# Designing a nanobody against the IS66 accessory protein TnpB

The target is the IS66 family insertion sequence element accessory protein TnpB from Steroidobacter, possibly just one domain of it.

Target sequence: MMRPGAEVAVYLCVAPVDGRKQAASLALLVEQSLGRNVFEPALYVFTTRRRDRVRILYWERNGLCLWSKRLEQQQFIWPRSAPGETVTMNGRTLNALLDGFDVFSQGHRELEIRRVG

Starting nanobody, numbered sequentially along the chain and not by an antibody scheme: QVQLQESGGGLVQAGGSLRLSCAASGSSVSDNVMTWYRQAPGKQREWVATMASNGLKKYASSVEGRFTLSRDNAKNTVYLQMNSLKPEDTAVYYCNLFRGFRSYWGQGTQVTVSS

Predicted starting complex, target first:
């Protein structure tokens, strides 16, 4: 996977998802839990209970793709769990999350950076 | 690089029809996921319809049966045929090209449906 474009739409599922779910099962979660149509062109982001893995579901040209990254001996910093919550962000914020930064306690800083520019 | 140009918007009476065009350059419409969105004043952007590169088409329930996607690969253009238009369809319509985790947007074209 190339790095997400800065302005691509990202929908992150706050609740952890079983790492054994495959792309089709995750597509159902996008519709049922995130309230989104999986055919909307965006990156749909999930983590597992351990927070050591991120999985990104997306439609690429003619098929449903699932990208995964696992940290060795580290965890991704994830928003606090609440039932059914979805976080909306852009690719810039997602790139920071994928690099291990805490983007949730400092979400206003990311917005302020865009406004200053 | 990738540029999108929408056209075909305008003022039309309820029950009427319009065809929107999205001409692309810098990338092929047949190789990418092409999507129409719309945004009415004071509302969030709404997904309307998507065409995958293999020709698979999907529509929002609010427009299914009334709107039809098509494309002309020789002109590198995607079309949205809008029939049986309602005042609720009034919005700026945007074309989106999605590939490689990037979105590219046109400037939008205004559609106004009068009652």
């Amino acid at each position: 996977m190339m790095r997400p474009g800065a302005e691509v739409a990202v929908y992150l599922c706050v609740a952890p998802v079983d790492g054994r779910k495959q792309a089709a099962s995750l597509a159902l979660l996008v519709e049922q839990s995130l309230g989104r149509n999986v055919f909307e062109p965006a990156l749909y982001v999930f983590t597992t209970r351990r927070r050591d893995r991120v999985r990104i579901l997306y439609w690429e040209r003619n098929g449903l793709c699932l990208w995964s990254k696992r940290l060795e001996q580290q965890q991704f910093i994830w928003p606090r769990s609440a039932p059914g919550e979805t976080v909306t962000m852009n690719g810039r914020t997602l790139n920071a999350l994928l690099d291990g930064f805490d983007v949730f306690s400092q979400g206003h800083r990311e917005l302020e950076i865009r406004r200053v520019g | 690089q990738v540029q999108l140009q929408e056209s075909g918007g305008g003022l039309v009476q309820a029950g009427g029809s319009l065809r929107l065009s999205c001409a692309a350059s810098g990338s092929s419409v047949s190789d990418n996921v092409m999507t129409w969105y719309r945004q009415a004043p004071g509302k969030q952007r709404e997904w309307v319809a998507t065409m995958a590169s293999n020709g698979l088409k999907k529509y929002a329930s609010s427009v299914e049966g009334r709107f039809t996607l098509s494309r002309d690969n020789a002109k590198n253009t995607v079309y949205l045929q809008m029939n049986s238009l309602k005042p609720e369809d009034t919005a700026v319509y945007y074309c989106n090209l999605f590939r490689g985790f990037r979105s590219y947007w046109g400037q939008g074209t205004q559609v106004t449906v009068s009652s």

Every structure and every effect on binding here is a computed prediction, plausible but unmeasured.

## The CDR3 loop and its neighbours

Does the binder hold the target more tightly after changing aspartate 31 to glutamine, threonine 35 to isoleucine, phenylalanine 98 to arginine and phenylalanine 101 to tyrosine? No, it is predicted to bind far less tightly. In the starting binder, Phe98 rests on the target's Val8 and Pro41, while Phe101 lies among the target's Met1, Met2, Pro4, Leu43 and Tyr58. A charge and a hydroxyl may suit these greasy surfaces poorly, but the variant cannot be placed reliably, so the cause stays open.

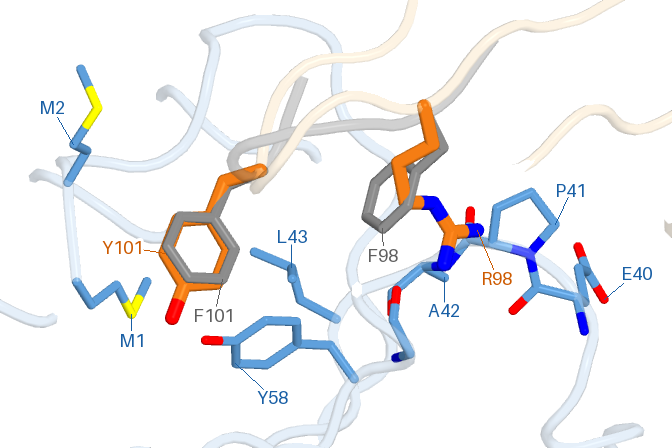
Phenylalanine 101 to tyrosine and phenylalanine 98 to arginine, laid onto the earlier pose near the target's Met2, Pro41, Leu43 and Tyr58, with old side chains gray, new ones orange and target residues blue. Dashes in these pictures mark polar contacts in a single prediction; the text counts only contacts that most of the models share.

May I ask whether changing the binder's asparagine 54 to histidine, phenylalanine 98 to methionine and phenylalanine 101 to valine is bad news for binding? Yes, the prediction is very bad news, with no trustworthy pose. The binder's Asn54 normally leans on the target's Asn62. Both CDR3 replacements remain hydrophobic, but short, branched valine probably cannot reach the surface that Phe101 covers.

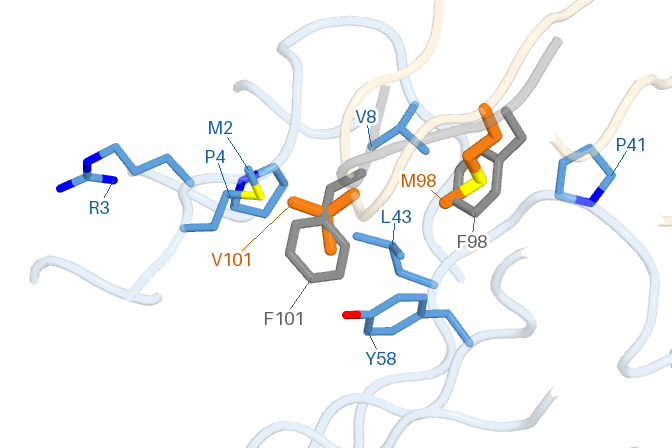
Phenylalanine 101 to valine and phenylalanine 98 to methionine, with the target's Pro4, Val8, Pro41, Leu43 and Tyr58.

What is the likely effect of changing the binder's aspartate 31 to serine, threonine 35 to lysine and lysine 58 to tryptophan? Likely a large loss in binding. The binder's Thr35 sits against the target's Pro41, and its Lys58 against the target's Phe39. No dependable complex emerges, though one suspect is the long, charged lysine put where a small side chain meets a proline ring.

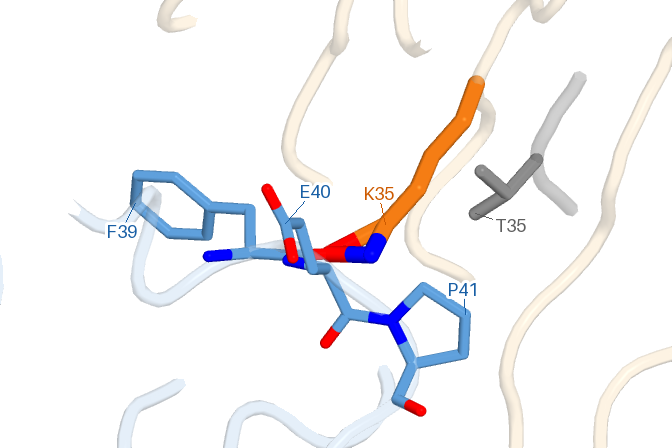
Threonine 35 to lysine, with the target's Phe39, Glu40 and Pro41.

Can you tell whether binding is affected by changing the binder's serine 53 to alanine, asparagine 54 to arginine, glycine 100 to methionine and phenylalanine 101 to isoleucine? It seems to be: predicted binding weakens, and the pose becomes uncertain. The binder's Ser53 hydrogen-bonds to the backbone of the target's Arg61 and Asn62, and alanine has no hydroxyl to offer. The step also shortens the reach of binder position 101, so either change could contribute.

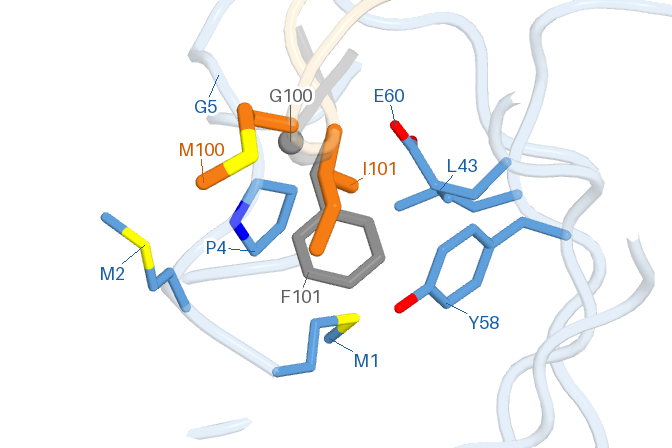
Phenylalanine 101 to isoleucine and glycine 100 to methionine, with the target's Pro4, Leu43, Tyr58 and Glu60.

## CDR2 and the target's loops at Phe39 and Arg61

Does the single substitution of threonine 50 to glutamate make the binder grip more tightly? No, the modelled grip is far weaker. The binder's Thr50, in CDR2, hydrogen-bonds to the backbone of the target's Phe39. This substitution comes alone, so it owns the loss. Without a credible pose the reason is an inference: glutamate may be too long for the space, and it brings negative charge near the target's Glu40.

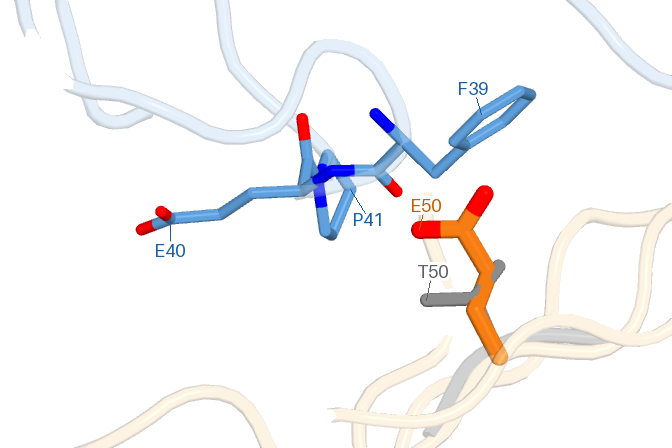
Threonine 50 to glutamate, laid onto the earlier pose beside the target's Phe39, Glu40 and Pro41.

Is it bad news to change the binder's threonine 50 to valine, alanine 52 to glycine, serine 53 to aspartate and arginine 102 to isoleucine? Yes, binding is expected to suffer badly, and no convincing arrangement is found. The binder's Ala52 touches the target's Trp59, and its Arg102 touches the target's Gly5. Losing the hydroxyls of both Thr50 and Ser53, along with alanine's methyl group, may leave CDR2 poorly anchored.

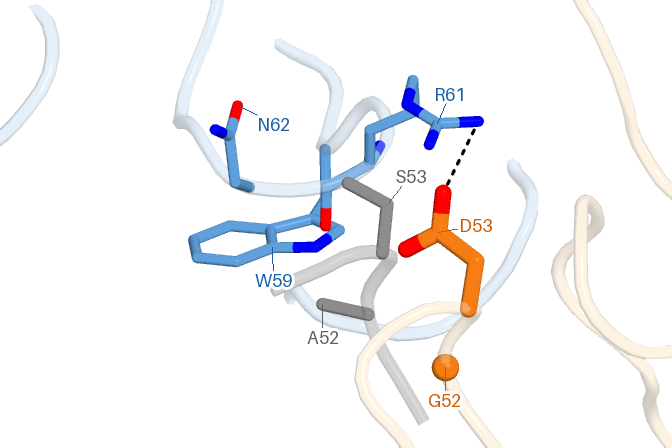
Serine 53 to aspartate and alanine 52 to glycine, with the target's Trp59, Arg61 and Asn62.

What is likely to follow from changing the binder's aspartate 31 to tyrosine, valine 33 to isoleucine, leucine 56 to tyrosine and lysine 58 to leucine? Likely a loss in binding. The binder's Val33 meets the target's Arg61, which its Asp31 only grazes, and its Leu56 lies against the target's Phe39 and Trp59. The variant's position is too uncertain for contacts to explain the result.

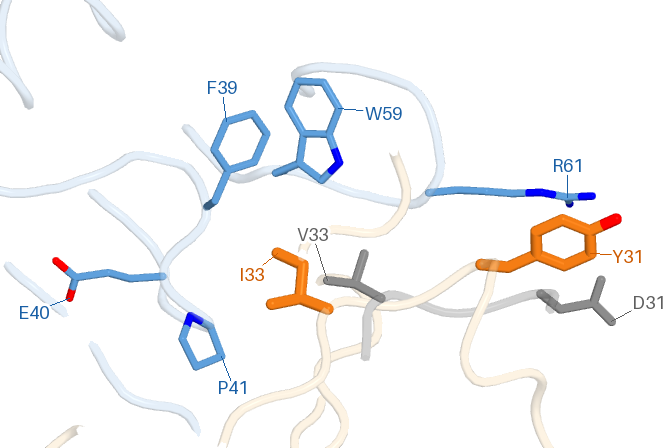
Valine 33 to isoleucine and aspartate 31 to tyrosine, with the target's Phe39, Pro41, Trp59 and Arg61.

## CDR3 and the surface around the target's Leu43

Does it affect binding to change the binder's phenylalanine 98 to valine, arginine 99 to lysine and arginine 102 to lysine? It seems to: predicted binding weakens sharply, leaving no reliable pose. The lysines preserve the positive charges, including the one at binder position 99 that sits close to the target's Arg61. Valine is the most drastic change and may fail to span the target's Val8 and Pro41.

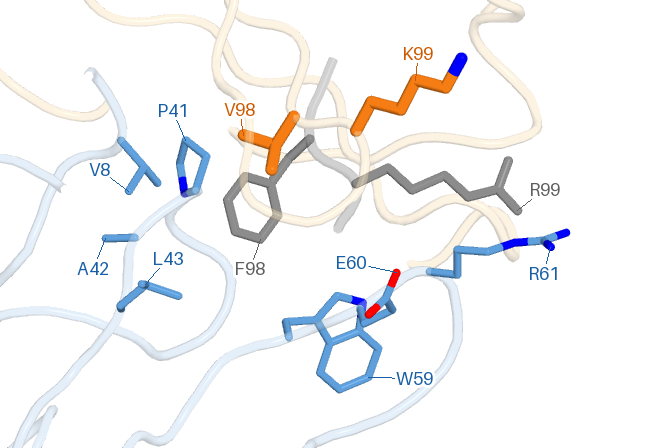
Phenylalanine 98 to valine and arginine 99 to lysine, with the target's Val8, Pro41, Trp59 and Arg61.

Does the binder attach more tightly with lysine 58 to arginine, asparagine 96 to tyrosine and phenylalanine 101 to tryptophan? Yes, it is predicted to attach far more tightly. The binder's Trp101 keeps the backbone hydrogen bond to the target's Gly5 and most of phenylalanine's partners, and also reaches the target's Arg3, Ile56 and Trp67. The binder's Tyr96 presses on the target's Pro41, which asparagine only brushes, and its Arg58 stays on the target's Phe39.

Fuller filling of the hydrophobic pocket is a plausible reason, although the substitutions share the credit. All three are carried forward in the best design so far.

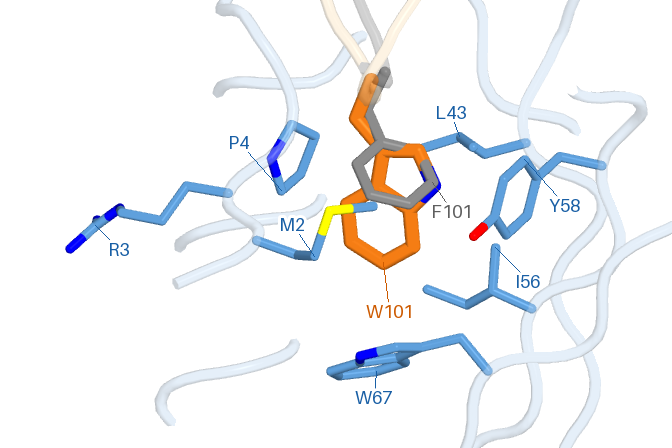
Phenylalanine 101 to tryptophan, with the target's Met2, Arg3, Pro4, Leu43, Ile56, Tyr58 and Trp67.

May I ask if changing this binder's aspartate 31 to threonine, arginine 58 to glycine, phenylalanine 98 to leucine and serine 103 to threonine is bad news? Yes, modelled binding falls. The binder's Leu98 still covers the target's Val8 and Pro41, and its Thr103 settles against Val8 too. However, binder position 31 loses a backbone hydrogen bond to the target's Arg61, and Gly58 hardly reaches the target's Phe39. Those losses may outweigh the added packing.

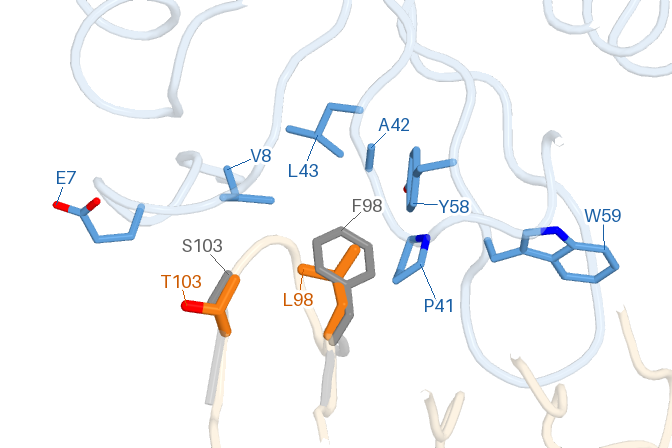
Phenylalanine 98 to leucine and serine 103 to threonine, with the target's Glu7, Val8, Pro41 and Trp59.

What is the likely effect of changing the binder's aspartate 31 to arginine, arginine 58 to phenylalanine, arginine 99 to leucine and tryptophan 101 to tyrosine? Likely a steep loss, with no clear docking position. Leucine removes one positive charge near the target's Arg61, but the binder's Arg31 introduces another. Tyrosine also brings a hydroxyl to the largely hydrophobic pocket that the binder's Trp101 fills.

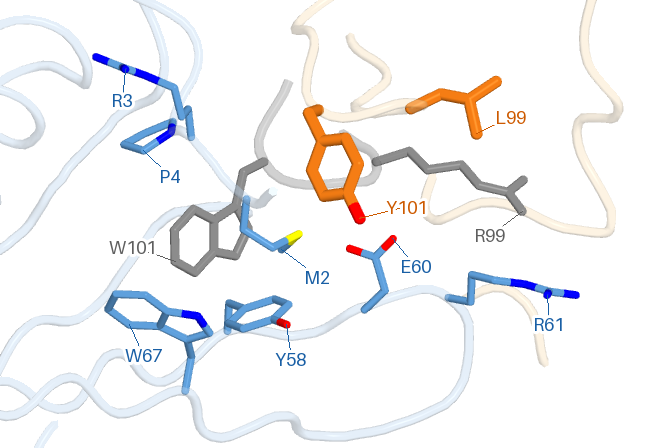
Tryptophan 101 to tyrosine and arginine 99 to leucine, laid onto the earlier pose near the target's Pro4, Tyr58, Arg61 and Trp67.

Can you tell whether changing the binder's valine 33 to threonine, tryptophan 101 to methionine and serine 103 to alanine affects binding? It seems to: computed binding weakens greatly. The binder's Met101 still reaches the target's Ile56 and Trp67, but gives up the target's Met2 and Arg3. The binder's Thr33 loses valine's packing on the target's Trp59 and Arg61, and its Ser53 loses hydrogen bonds to the backbone of the target's Arg61 and Asn62. New bonds from the binder's Tyr37 and Tyr96 to the target's Glu40 and Pro41 apparently do not compensate.

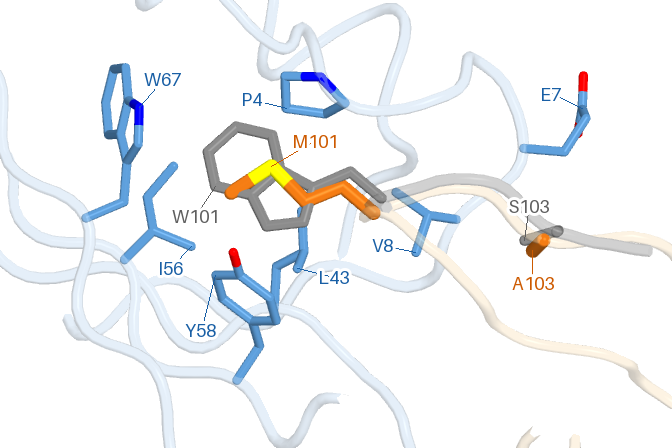
Tryptophan 101 to methionine and serine 103 to alanine, with the target's Pro4, Val8, Leu43, Ile56 and Trp67.

Does the binder hold on more tightly than the best design so far with aspartate 31 to tyrosine, serine 53 to leucine and glycine 100 to proline? No, far less tightly by prediction, and its placement is unresolved. The binder's Gly100 makes a backbone hydrogen bond to the target's Glu60. Proline stiffens the backbone and lacks an amide hydrogen, which could disrupt that bond, while leucine removes the hydroxyl of the binder's Ser53.

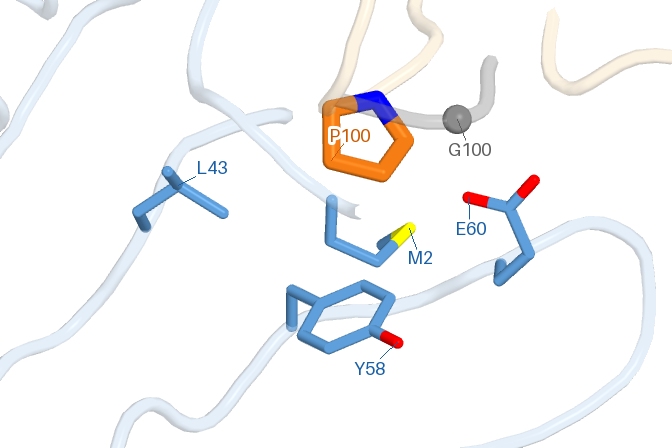
Glycine 100 to proline, laid onto the earlier pose near the target's Met2, Leu43, Tyr58 and Glu60.

## CDR1 and the target's Pro41 and Trp59

Is changing the binder's valine 33 to alanine, tyrosine 96 to arginine and glycine 100 to histidine bad news? Yes, binding is expected to drop. The binder's His100 keeps the bond to the target's Glu60, and its Arg96 adds one to the backbone of the target's Pro41. But the binder's Ala33 scarcely reaches the target's Trp59 and Arg61, and its Ser53 lets go of the target's Asn62. As with threonine, thinner packing at position 33 may loosen the neighbouring CDR2.

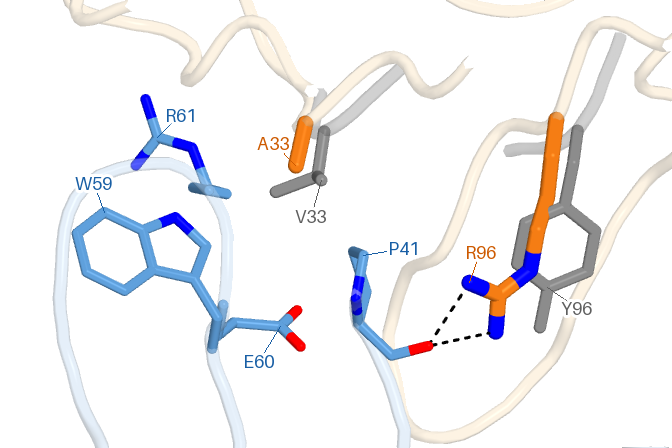
Valine 33 to alanine and tyrosine 96 to arginine, with the target's Pro41, Trp59, Glu60 and Arg61.

What is the likely effect of changing only the binder's valine 33 to leucine? Likely a gain in binding. Leucine stays on the target's Trp59 and no longer packs on the target's Arg61, so the contacts alone do not explain the gain. Its longer side chain may fit the indole ring better. The substitution joins the best design so far.

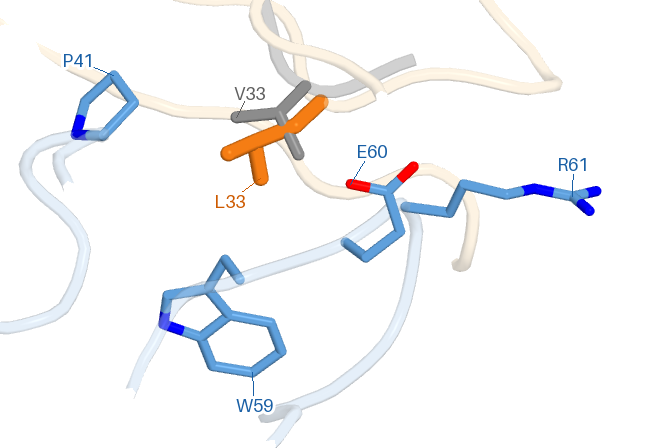
Valine 33 to leucine, with the target's Pro41, Trp59, Glu60 and Arg61.

Does it affect binding to change the binder's leucine 33 to tyrosine, alanine 52 to aspartate, tyrosine 96 to asparagine and tryptophan 101 to methionine? It seems to: predicted binding improves. The binder's Tyr33 packs on the target's Pro41 and Trp59, and hydrogen-bonds to the target's Trp59 and Phe39 backbone. The binder's Asp52 rests on the target's Asn62, and its Met101 again reaches the target's Ile56 and Trp67. Meanwhile, the binder's Asn96 draws back from Pro41, and its Thr50 loses its bond to Phe39.

Tyr33 may supply what those two give up, though no substitution is isolated here. Methionine 101 has now appeared in both a loss and a gain, so its value cannot be read from either step. All four substitutions are carried forward.

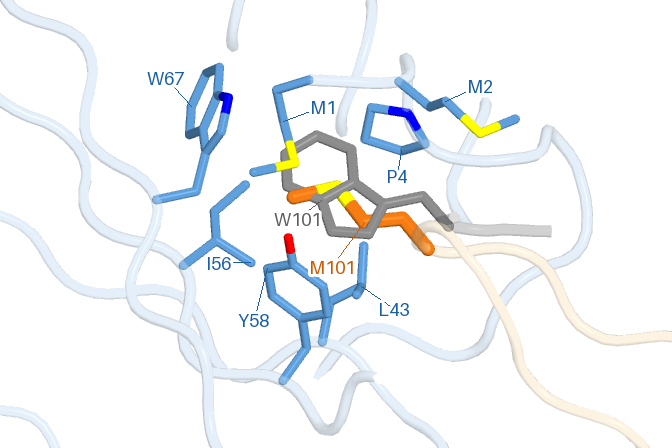
Tryptophan 101 to methionine, with the target's Pro4, Leu43, Ile56, Tyr58 and Trp67.

Does changing the binder's threonine 35 to serine give tighter binding than the best design so far? No, it is predicted to be about as tight. Serine still touches the target's Pro41, and the binder's Met101 picks up a contact with the target's Arg3. Threonine's methyl group seems to matter little, and Thr35 stays.

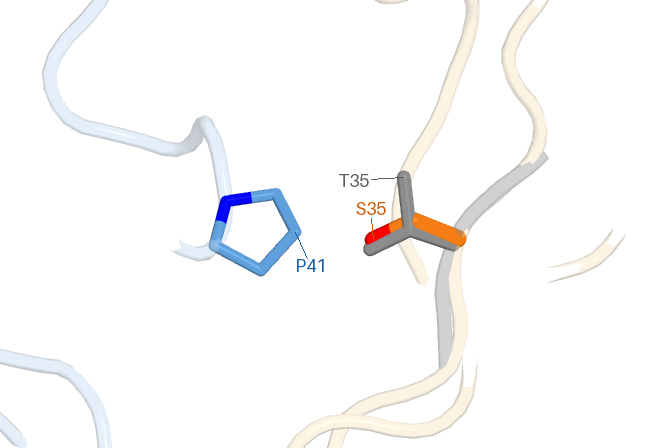
Threonine 35 to serine, with the target's Pro41.

May I ask whether changing the binder's tyrosine 33 to asparagine, asparagine 54 to histidine and arginine 58 to phenylalanine is bad news? Yes, the predicted loss is large. The binder's His54 and Phe58 keep their partners, the target's Asn62 and Phe39. Its Asn33 hydrogen-bonds to the backbone of the target's Trp59 and Arg61, but gives up the ring's packing and the bond to Phe39. A salt bridge between the binder's Asp31 and the target's Arg61 also disappears. Polar bonds alone seem a poor replacement for the ring.

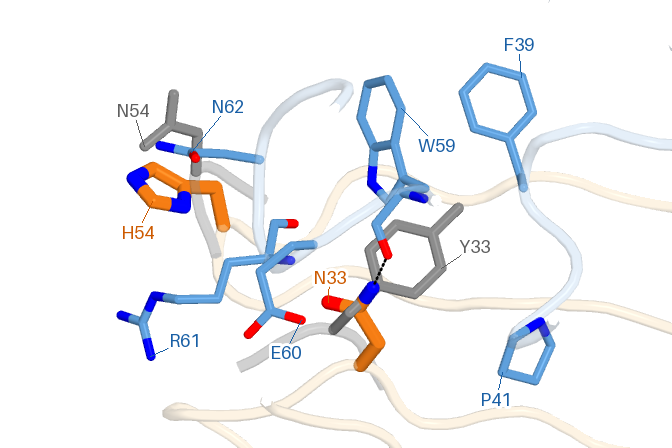
Tyrosine 33 to asparagine and asparagine 54 to histidine, with the target's Phe39, Pro41, Trp59, Arg61 and Asn62.

## What this target wants

The best design overall differs from the start by valine 33 to tyrosine, alanine 52 to aspartate, lysine 58 to arginine and phenylalanine 101 to methionine. It is predicted to bind far better, with a confidently modelled interface.

Final sequence: QVQLQESGGGLVQAGGSLRLSCAASGSSVSDNYMTWYRQAPGKQREWVATMDSNGLKRYASSVEGRFTLSRDNAKNTVYLQMNSLKPEDTAVYYCNLFRGMRSYWGQGTQVTVSS

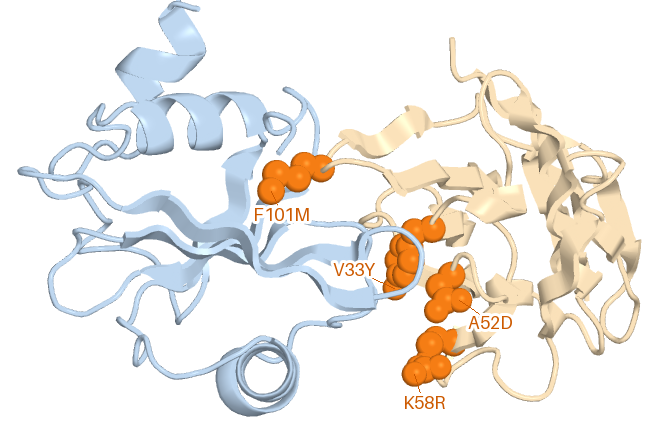
The whole final complex, with the target pale blue, the binder pale orange and side chains that differ from the start as orange spheres.

The predictions favor a binder with well-filled hydrophobic contacts. Position 101 suits tryptophan or methionine, which reach the target's Ile56 and Trp67 while the backbone bonds to its Gly5. Position 33 suits leucine or tyrosine against the target's Trp59, with tyrosine adding hydrogen bonds. Phenylalanine at 98 covers the target's Val8 and Pro41, and every variant replacing it fares worse.

Around these, the predictions favor keeping the binder's Asp31, Ser53 and Gly100 for polar bonds to the target's Glu60, Arg61 and Asn62. They also favor arginine at binder position 58, lying on the target's Phe39, and a small threonine or serine at 35.

The clearest thing to avoid is glutamate at binder position 50. With less certainty, because they come alongside other substitutions, the predictions also disfavor alanine, threonine or asparagine at 33, tyrosine, valine or isoleucine at 101, proline at 100, and losing the hydroxyl at 53.